# Side-chain swaps in a minibinder against a metalloprotease

The target was a metalloprotease, with this sequence: MKLVISGTLLLALVVSAPTKAQQQPVQTGLGECVDFMIYGSSTLTNQVNTAPYTFVYSSSSWIDKDNKVVYVMNYTCSPTNLHGLYGAVGQVSHEMGHAFFDAPVSLAGPRDAFVKRMCTDEGRAVLNNWTARSEILDTSEGTAEIPLIASNASQLQAIILAGGEKLDERVGSSFCDNNTNSLTGENYRTFYGRWYDENVGVQSLYGTEV

The starting minibinder had this sequence: MVDEEFLEEFREEHTKDFLRLIYGDSVNDDNVSEIFEDLVEDEDSDLPEDAQKFLKIFVKIFFN

In silico complex, binder last:
Amino acid sequence: MKLVISGTLLLALVVSAPTKAQQQPVQTGLGECVDFMIYGSSTLTNQVNTAPYTFVYSSSSWIDKDNKVVYVMNYTCSPTNLHGLYGAVGQVSHEMGHAFFDAPVSLAGPRDAFVKRMCTDEGRAVLNNWTARSEILDTSEGTAEIPLIASNASQLQAIILAGGEKLDERVGSSFCDNNTNSLTGENYRTFYGRWYDENVGVQSLYGTEV
Amino acid sequence: MVDEEFLEEFREEHTKDFLRLIYGDSVNDDNVSEIFEDLVEDEDSDLPEDAQKFLKIFVKIFFN
Repeated sequence: MKLVISGTLLLALVVSAPTKAQQQPVQTGLGECVDFMIYGSSTLTNQVNTAPYTFVYSSSSWIDKDNKVVYVMNYTCSPTNLHGLYGAVGQVSHEMGHAFFDAPVSLAGPRDAFVKRMCTDEGRAVLNNWTARSEILDTSEGTAEIPLIASNASQLQAIILAGGEKLDERVGSSFCDNNTNSLTGENYRTFYGRWYDENVGVQSLYGTEV
Repeated sequence: MVDEEFLEEFREEHTKDFLRLIYGDSVNDDNVSEIFEDLVEDEDSDLPEDAQKFLKIFVKIFFN
């Protein structure tokens, strides 16, 4: 009786008429303020409820796809710090872009091709951030302006609004040229170039030793 | 599909959580509706500007 109502366990009795994922509670673990804002985006609600990711606060924002953890810059839930709240939601939406839309990592081909592919993934993350921002802006009737998490947000917005071919590549190129990786402080283009250099050499060594 | 009772319980739980950010543990199942109704109807709320905006966002998301 007590805590056992695992409603989900009883739902194994086929009583559950599953509604859409967006109708389930949002419980990211980042606090009620963040969870509340996520309800304003049906896309982001579905992403956080279906992705096999844990969300935690940290000194830097990134996604660990191996351990399935999203790290969000520290924010304390407060009804009087909307700027911090909007930033946290922007970070979640950016990292959910990586969770759902990154291409598989491939070292095939030249260095510049690898960097372009990784930066295109960043572009897809910016576009996901934009989608959540747009949905929350609409749902809040213009009141809640979730930022694009980027130093050059105005440039990215101009690219997005212009639309056109290869939008993810163009957004990603601009993002990588103008932003730094929060883990290392390197420009993203430098960071991905170094990743290639370090990993293509290791592949060569492994092939020789086997 | 969502029925009206689920929507009502969903809204009530989130309203309680929201009001507790402002008023703390004094908010409970017995007083949540009265506190919320009084707060929403008060055009000259004493809440700080960010909290007033947060309330408007909350209303738009959960009651529109």

All structures and outcomes described here were computed, and none was measured in an assay.

1. The first swap was F63Y, near the end of binder helix 3, where the phenylalanine had no steady contact with the target. Its predicted effect was to improve binding greatly over the starting design. The tyrosine, which differs only by a hydroxyl group, found no steady partner either, although binder A51 now packed against target P79. The contacts did not explain so large a gain. F63Y was carried forward.

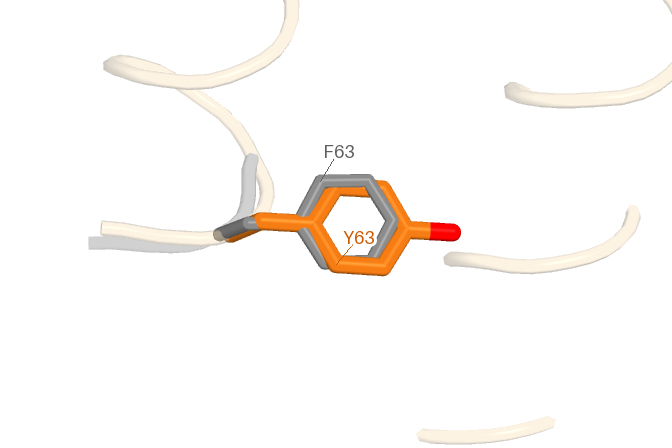
F63Y, with the old side chain in gray and the new one in orange; target residues, blue in the close-ups, are too distant to be drawn here. These views use one predicted model apiece and draw its polar contacts as dashes; only those that persist from model to model count as bonds in the text.

2. H14K replaced a histidine in binder helix 1 that lay against target F36 and Y39 and made a hydrogen bond to Y39. With H14K in place, predicted binding was stronger than for the best design so far. The lysine touched both aromatic residues without making the hydrogen bond, so that bond appeared dispensable. Its long, flexible chain may have settled against the rings more easily than the rigid imidazole did. The swap was kept.

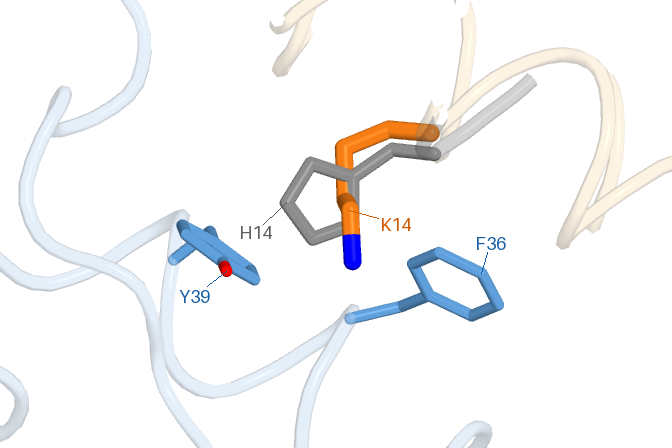
H14K beside target F36 and Y39.

3. F10Y+K60N changed two binder helices. In helix 1, F10 rested on target P25 and Y39; in helix 3, K60 touched target S140 and formed a salt bridge with E141. Predicted affinity for this variant went up, and both swaps were carried forward. Binder Y10 preserved the ring's packing and added a hydrogen bond to the backbone of target V26, while binder N60 exchanged the salt bridge for a hydrogen bond to the backbone of target S140. Either new bond could have helped, and this round alone could not separate them.

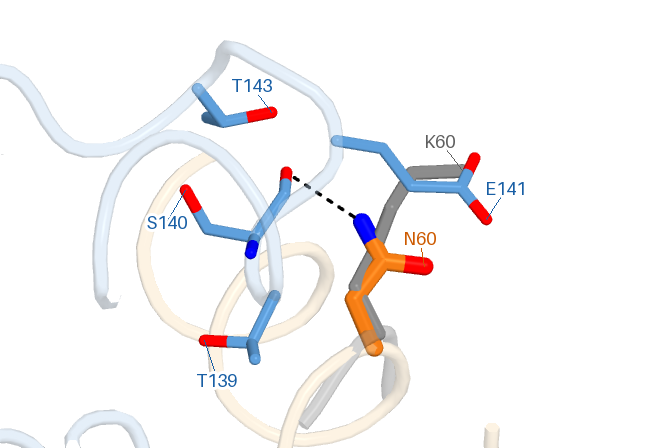
K60N with target T139, S140, E141 and T143.

4. L7A shortened a leucine in binder helix 1 that only grazed target K20, A21, Q23, P25 and Y39. With L7A introduced, the computed affinity held steady. The alanine retained just a faint contact with target A21. The leucine had probably buried too little surface to matter, despite its many neighbors. The swap was not kept.

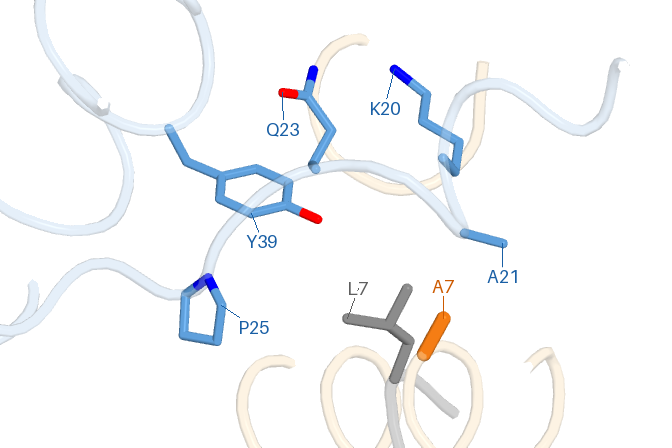
L7A near target K20, A21, Q23, P25 and Y39.

5. N60K restored the lysine in binder helix 3, replacing the asparagine that touched target S140 and E141 and bonded to the S140 backbone. Relative to the best design so far, this did essentially nothing to predicted binding. The salt bridge with target E141 returned in place of the hydrogen bond, apparently an even trade. This pointed to F10Y as the likely source of the gain in round 3. The binder kept N60.

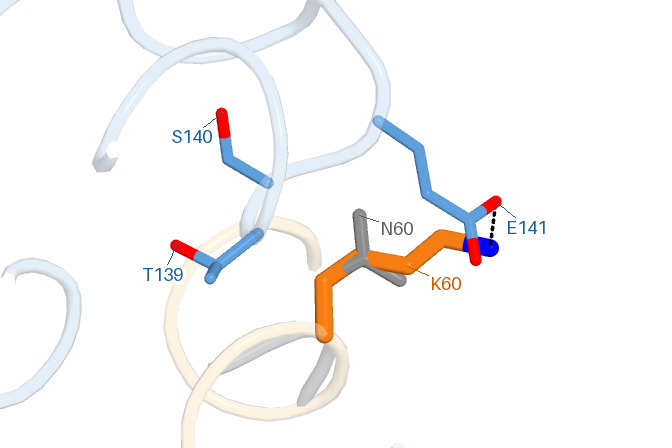
N60K with target T139, S140 and E141, the old binder laid onto the new pose.

6. F6I replaced a phenylalanine early in binder helix 1 that packed against target P25. With F6I in place, modelled binding was about the same as for the best design so far. The isoleucine hardly reached the proline, but binder V2 picked up target Q24, and binder L7 picked up target Q24 and P25. These neighbors may have made up for the missing ring. The binder kept F6.

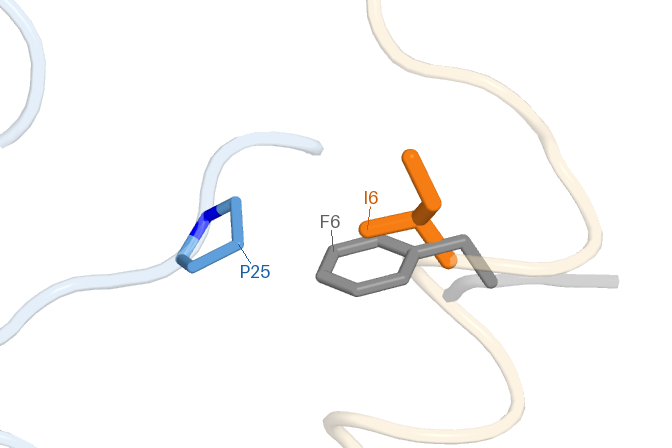
F6I beside target P25.

7. N60H again exchanged the asparagine in binder helix 3 that lay against target S140 and E141. Predicted affinity for the variant stayed the same. The histidine touched both residues, with neither the backbone hydrogen bond nor a salt bridge. Since lysine, asparagine and histidine fared alike, no particular polar bond seemed necessary here. The swap was set aside.

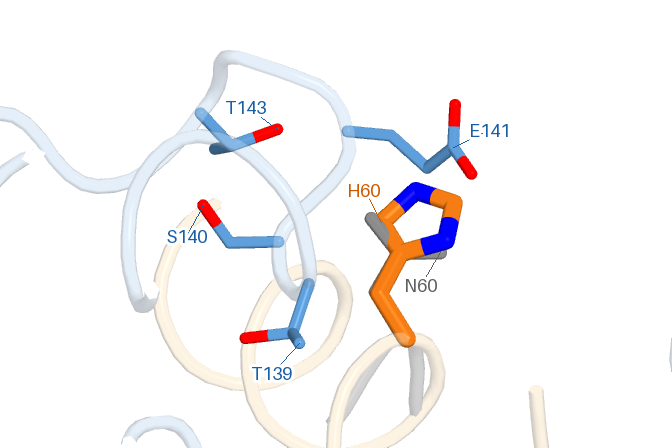
N60H with target T139, S140, E141 and T143, the old binder laid onto the new pose.

8. Y63F removed the hydroxyl from the tyrosine near the end of binder helix 3, which had no lasting contact with the target. With Y63F introduced, the expected affinity held steady. The phenylalanine merely brushed target M1. Undoing the swap of round 1 thus failed to undo its large gain, and the contacts did not show why. The benefit may have depended on the rest of the sequence, which had since changed. The binder kept Y63.

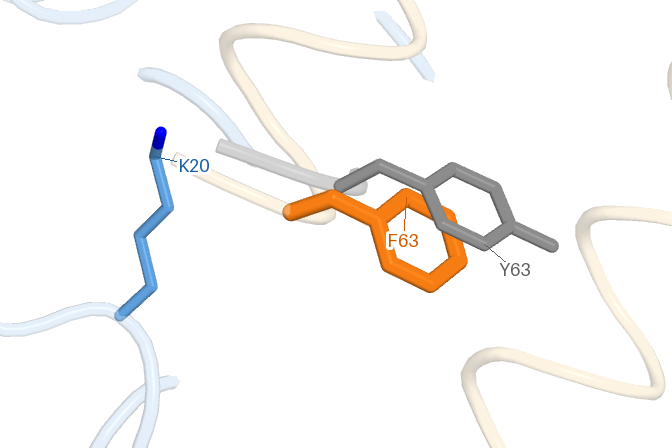
Y63F with target K20.

9. D50F+A51F placed two aromatic rings at the start of binder helix 3. D50 had touched target T80 and L82 and hydrogen-bonded to the L82 backbone, while binder A51 had sat against target P79, the two joined by a hydrogen bond between their backbones. The predicted effect was to reduce binding sharply. The variant could not be placed on the target with confidence, so its contacts were unknown. Bulky rings probably did not fit where the chains approached so closely, and phenylalanine could not replace a polar side chain's bonding, but neither swap could be blamed individually. Both were dropped.

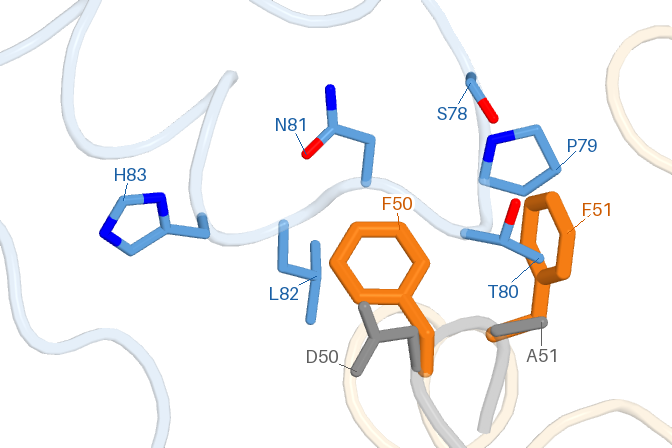
D50F+A51F laid onto the earlier design's pose, with target S78, P79, T80, N81, L82 and H83.

10. Y10L+F54Y altered two aromatic residues of the binder. Y10, in helix 1, lay on target P25 and Y39 and bonded to the V26 backbone; F54, in helix 3, sat among target C33, P79, L82 and L85. With both swaps in place, predicted binding was much weaker than for the best design so far. The leucine reached only target Y39 and made no hydrogen bond. The new tyrosine kept the phenylalanine's neighbors and added target F36, which lost its contacts with binder D17, F18 and L21. Either change might have been costly, and neither was kept.

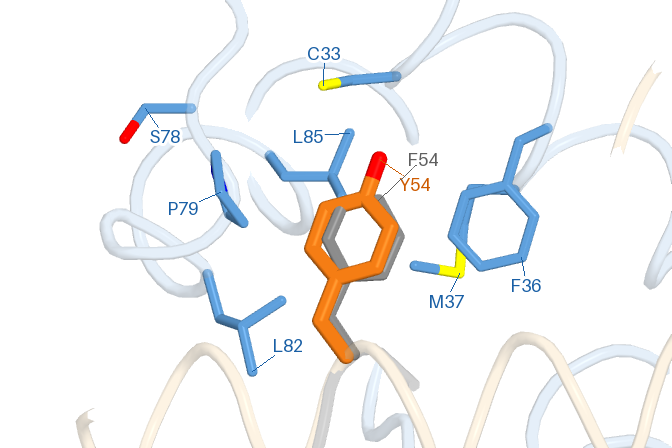
F54Y among target C33, F36, P79, L82 and L85.

11. F58Q+F62S put polar side chains in place of two phenylalanines in binder helix 3. Both rings had packed against target F36, and F62 had also met target Y39. Predicted affinity for the variant went down steeply. No reliable bound arrangement emerged, so there were no new contacts to inspect. Glutamine and serine were presumably poor cover for this aromatic patch, although the share of each in the loss was unknown. The pair was discarded.

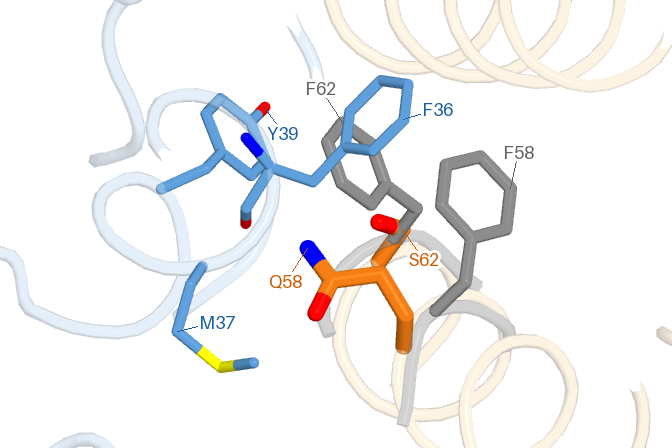
F58Q+F62S laid onto the earlier design's pose, with target F36, M37 and Y39.

12. E5D+F54Y shortened a glutamate in binder helix 1 that had no steady partner on the target, and added a hydroxyl to the helix 3 ring lying among target C33, P79, L82 and L85. With the pair introduced, the computed affinity fell. Binder D5 likewise made no steady contact. Binder Y54 hydrogen-bonded to the backbone of target S78 and touched target F36, while binder K14, D17 and F18 lost their hold on F36. The new bond apparently did not repay the disturbed packing. Neither swap was carried forward.

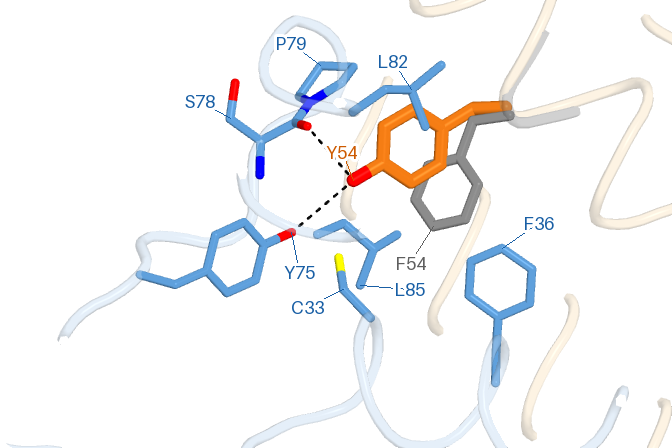
F54Y with target C33, F36, Y75, S78, P79, L82 and L85.

13. F54Y was next made alone, at the same site in binder helix 3 facing target C33, P79, L82 and L85. Its effect, relative to the best design so far, was to reduce predicted binding greatly. The tyrosine again touched target F36 as binder K14, D17 and F18 lost it, and this time it made no hydrogen bond to the target. A hydroxyl was probably costly to bury in this nonpolar pocket and may have upset the packing of helix 1. This swap was enough to account for the losses in rounds 10 and 12, leaving the effects of Y10L and E5D unsettled. The binder kept F54.

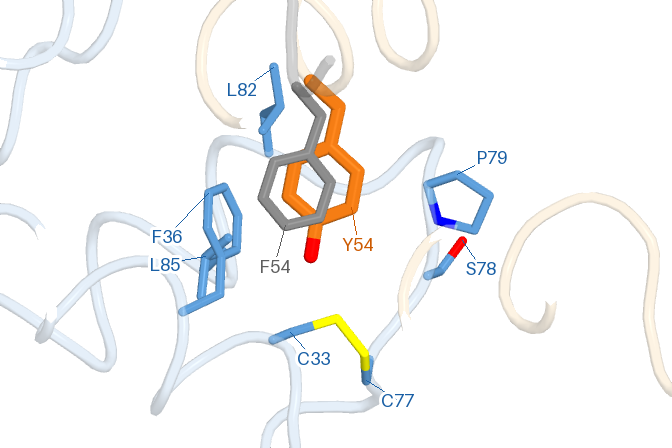
F54Y with target C33, F36, C77, S78, P79, L82 and L85.

14. I61A trimmed an isoleucine in binder helix 3 that lay across target Y39, G40 and T139. With I61A in place, modelled binding was far weaker than for the best design so far. The alanine reached only target Y39, and neighboring binder N60 lost both its packing and its hydrogen bond with target S140. A glycine leaves a hollow on a helix surface, and the branched isoleucine probably filled the one at target G40 as a methyl group could not. The swap was rejected.

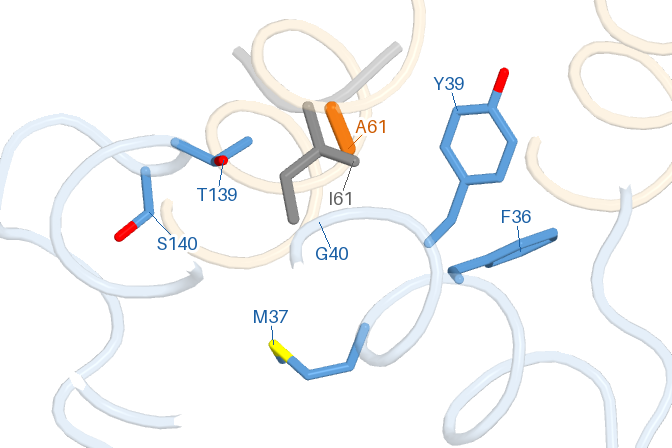
I61A with target F36, M37, Y39, G40, T139 and S140.

15. P48I+F62I replaced a proline in the binder loop before helix 3, which touched target T80, and the helix 3 phenylalanine that rested on target F36 and Y39. Predicted affinity for this variant went down by a wide margin. Its position on the target was too uncertain for contacts to be read. Losing the proline may have loosened the loop, and isoleucine may have been a poor substitute for a flat ring, but the round did not distinguish these causes. Both swaps were dropped.

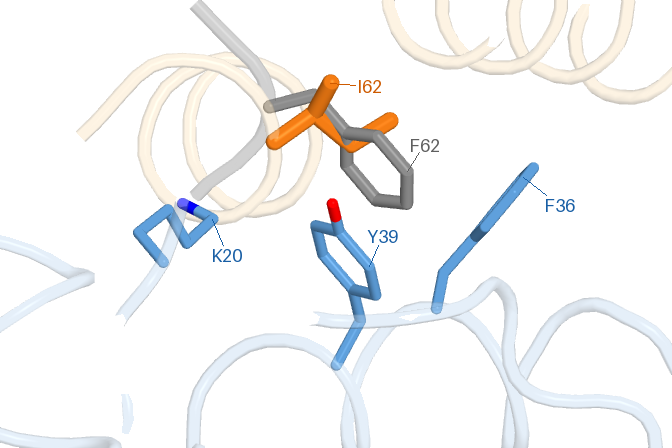
F62I with target K20, F36 and Y39.

16. L21F+N60H enlarged a leucine in binder helix 1 that touched target F36 and C77, and exchanged the helix 3 asparagine beside target S140 and E141. With these swaps introduced, the expected affinity fell sharply. Binder F21 lay against target C33, C77, S78 and P79 but no longer against F36, and binder D17 lost contact with target E32 and F36. The histidine behaved as in round 7. Because N60H alone had been neutral, L21F was the likelier cause, perhaps because its ring wedged this part of helix 1 away from the target. Neither swap was kept.

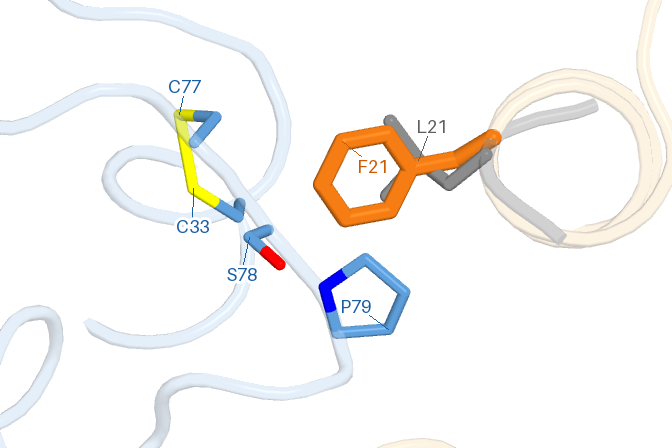
L21F with target C33, C77, S78 and P79, the old binder laid onto the new pose.

17. F62L put leucine in place of the ring in binder helix 3 that packed against target F36 and Y39. Its predicted effect was to reduce binding relative to the best design so far. The leucine touched only target Y39, and the binder shifted. Binder I61 gained target F36 and S140, but binder K14 and D17 lost F36, and binder Y10 lost its bond to target V26. Hydrophobicity alone seemed insufficient at position 62, where a broad ring may have been needed to span both aromatic partners. The swap was not kept.

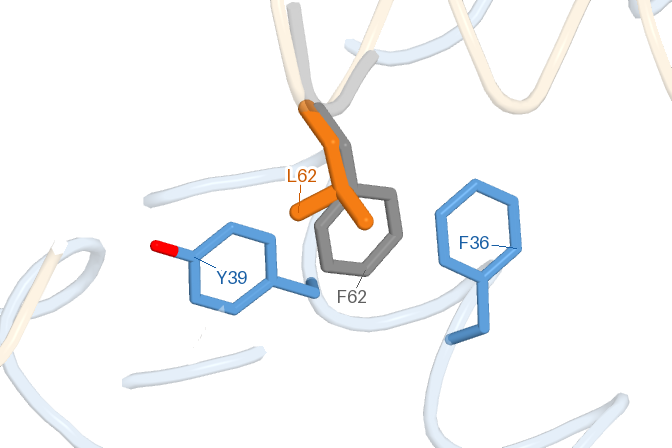
F62L with target F36 and Y39, the old binder laid onto the new pose.

The best design overall was the one from round 3, carrying F10Y+H14K+K60N+F63Y, and it was predicted to bind far better than the start, with a confidently modelled interface. Its sequence was: MVDEEFLEEYREEKTKDFLRLIYGDSVNDDNVSEIFEDLVEDEDSDLPEDAQKFLKIFVNIFYN

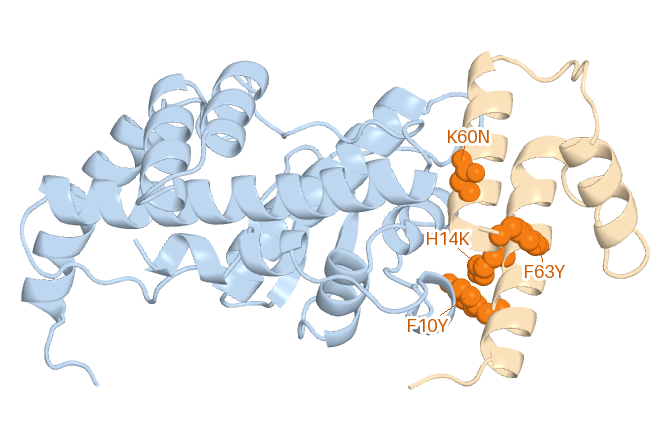
The final complex, with the target in pale blue, the binder in pale orange and the side chains changed by F10Y+H14K+K60N+F63Y as orange spheres.

The predictions favored a binder that covered target F36 and Y39 from two helices, with closely fitted nonpolar side chains along helix 3. They favored phenylalanine at binder position 54 for the pocket of target C33, P79, L82 and L85, isoleucine at 61 over target G40, and phenylalanine at 62 across the two target rings. Binder F58 on the aromatic patch, and P48, D50 and A51 along target P79 to L82, also appeared worth preserving, although they were changed only in pairs. Binder I57 packed broadly but was never varied.

In binder helix 1, the predictions favored lysine over histidine at 14, probably tyrosine at 10 for its bond to the target backbone, and probably leucine over a larger ring at 21. Binder positions 6, 7 and 60 tolerated the swaps tried, and tyrosine at 63 helped in one sequence but was dispensable in another. The changes to avoid were a hydroxyl at 54, smaller side chains at 61 or 62, polar residues at 58 and 62 together, and added bulk at 21 or at the 50 and 51 pair.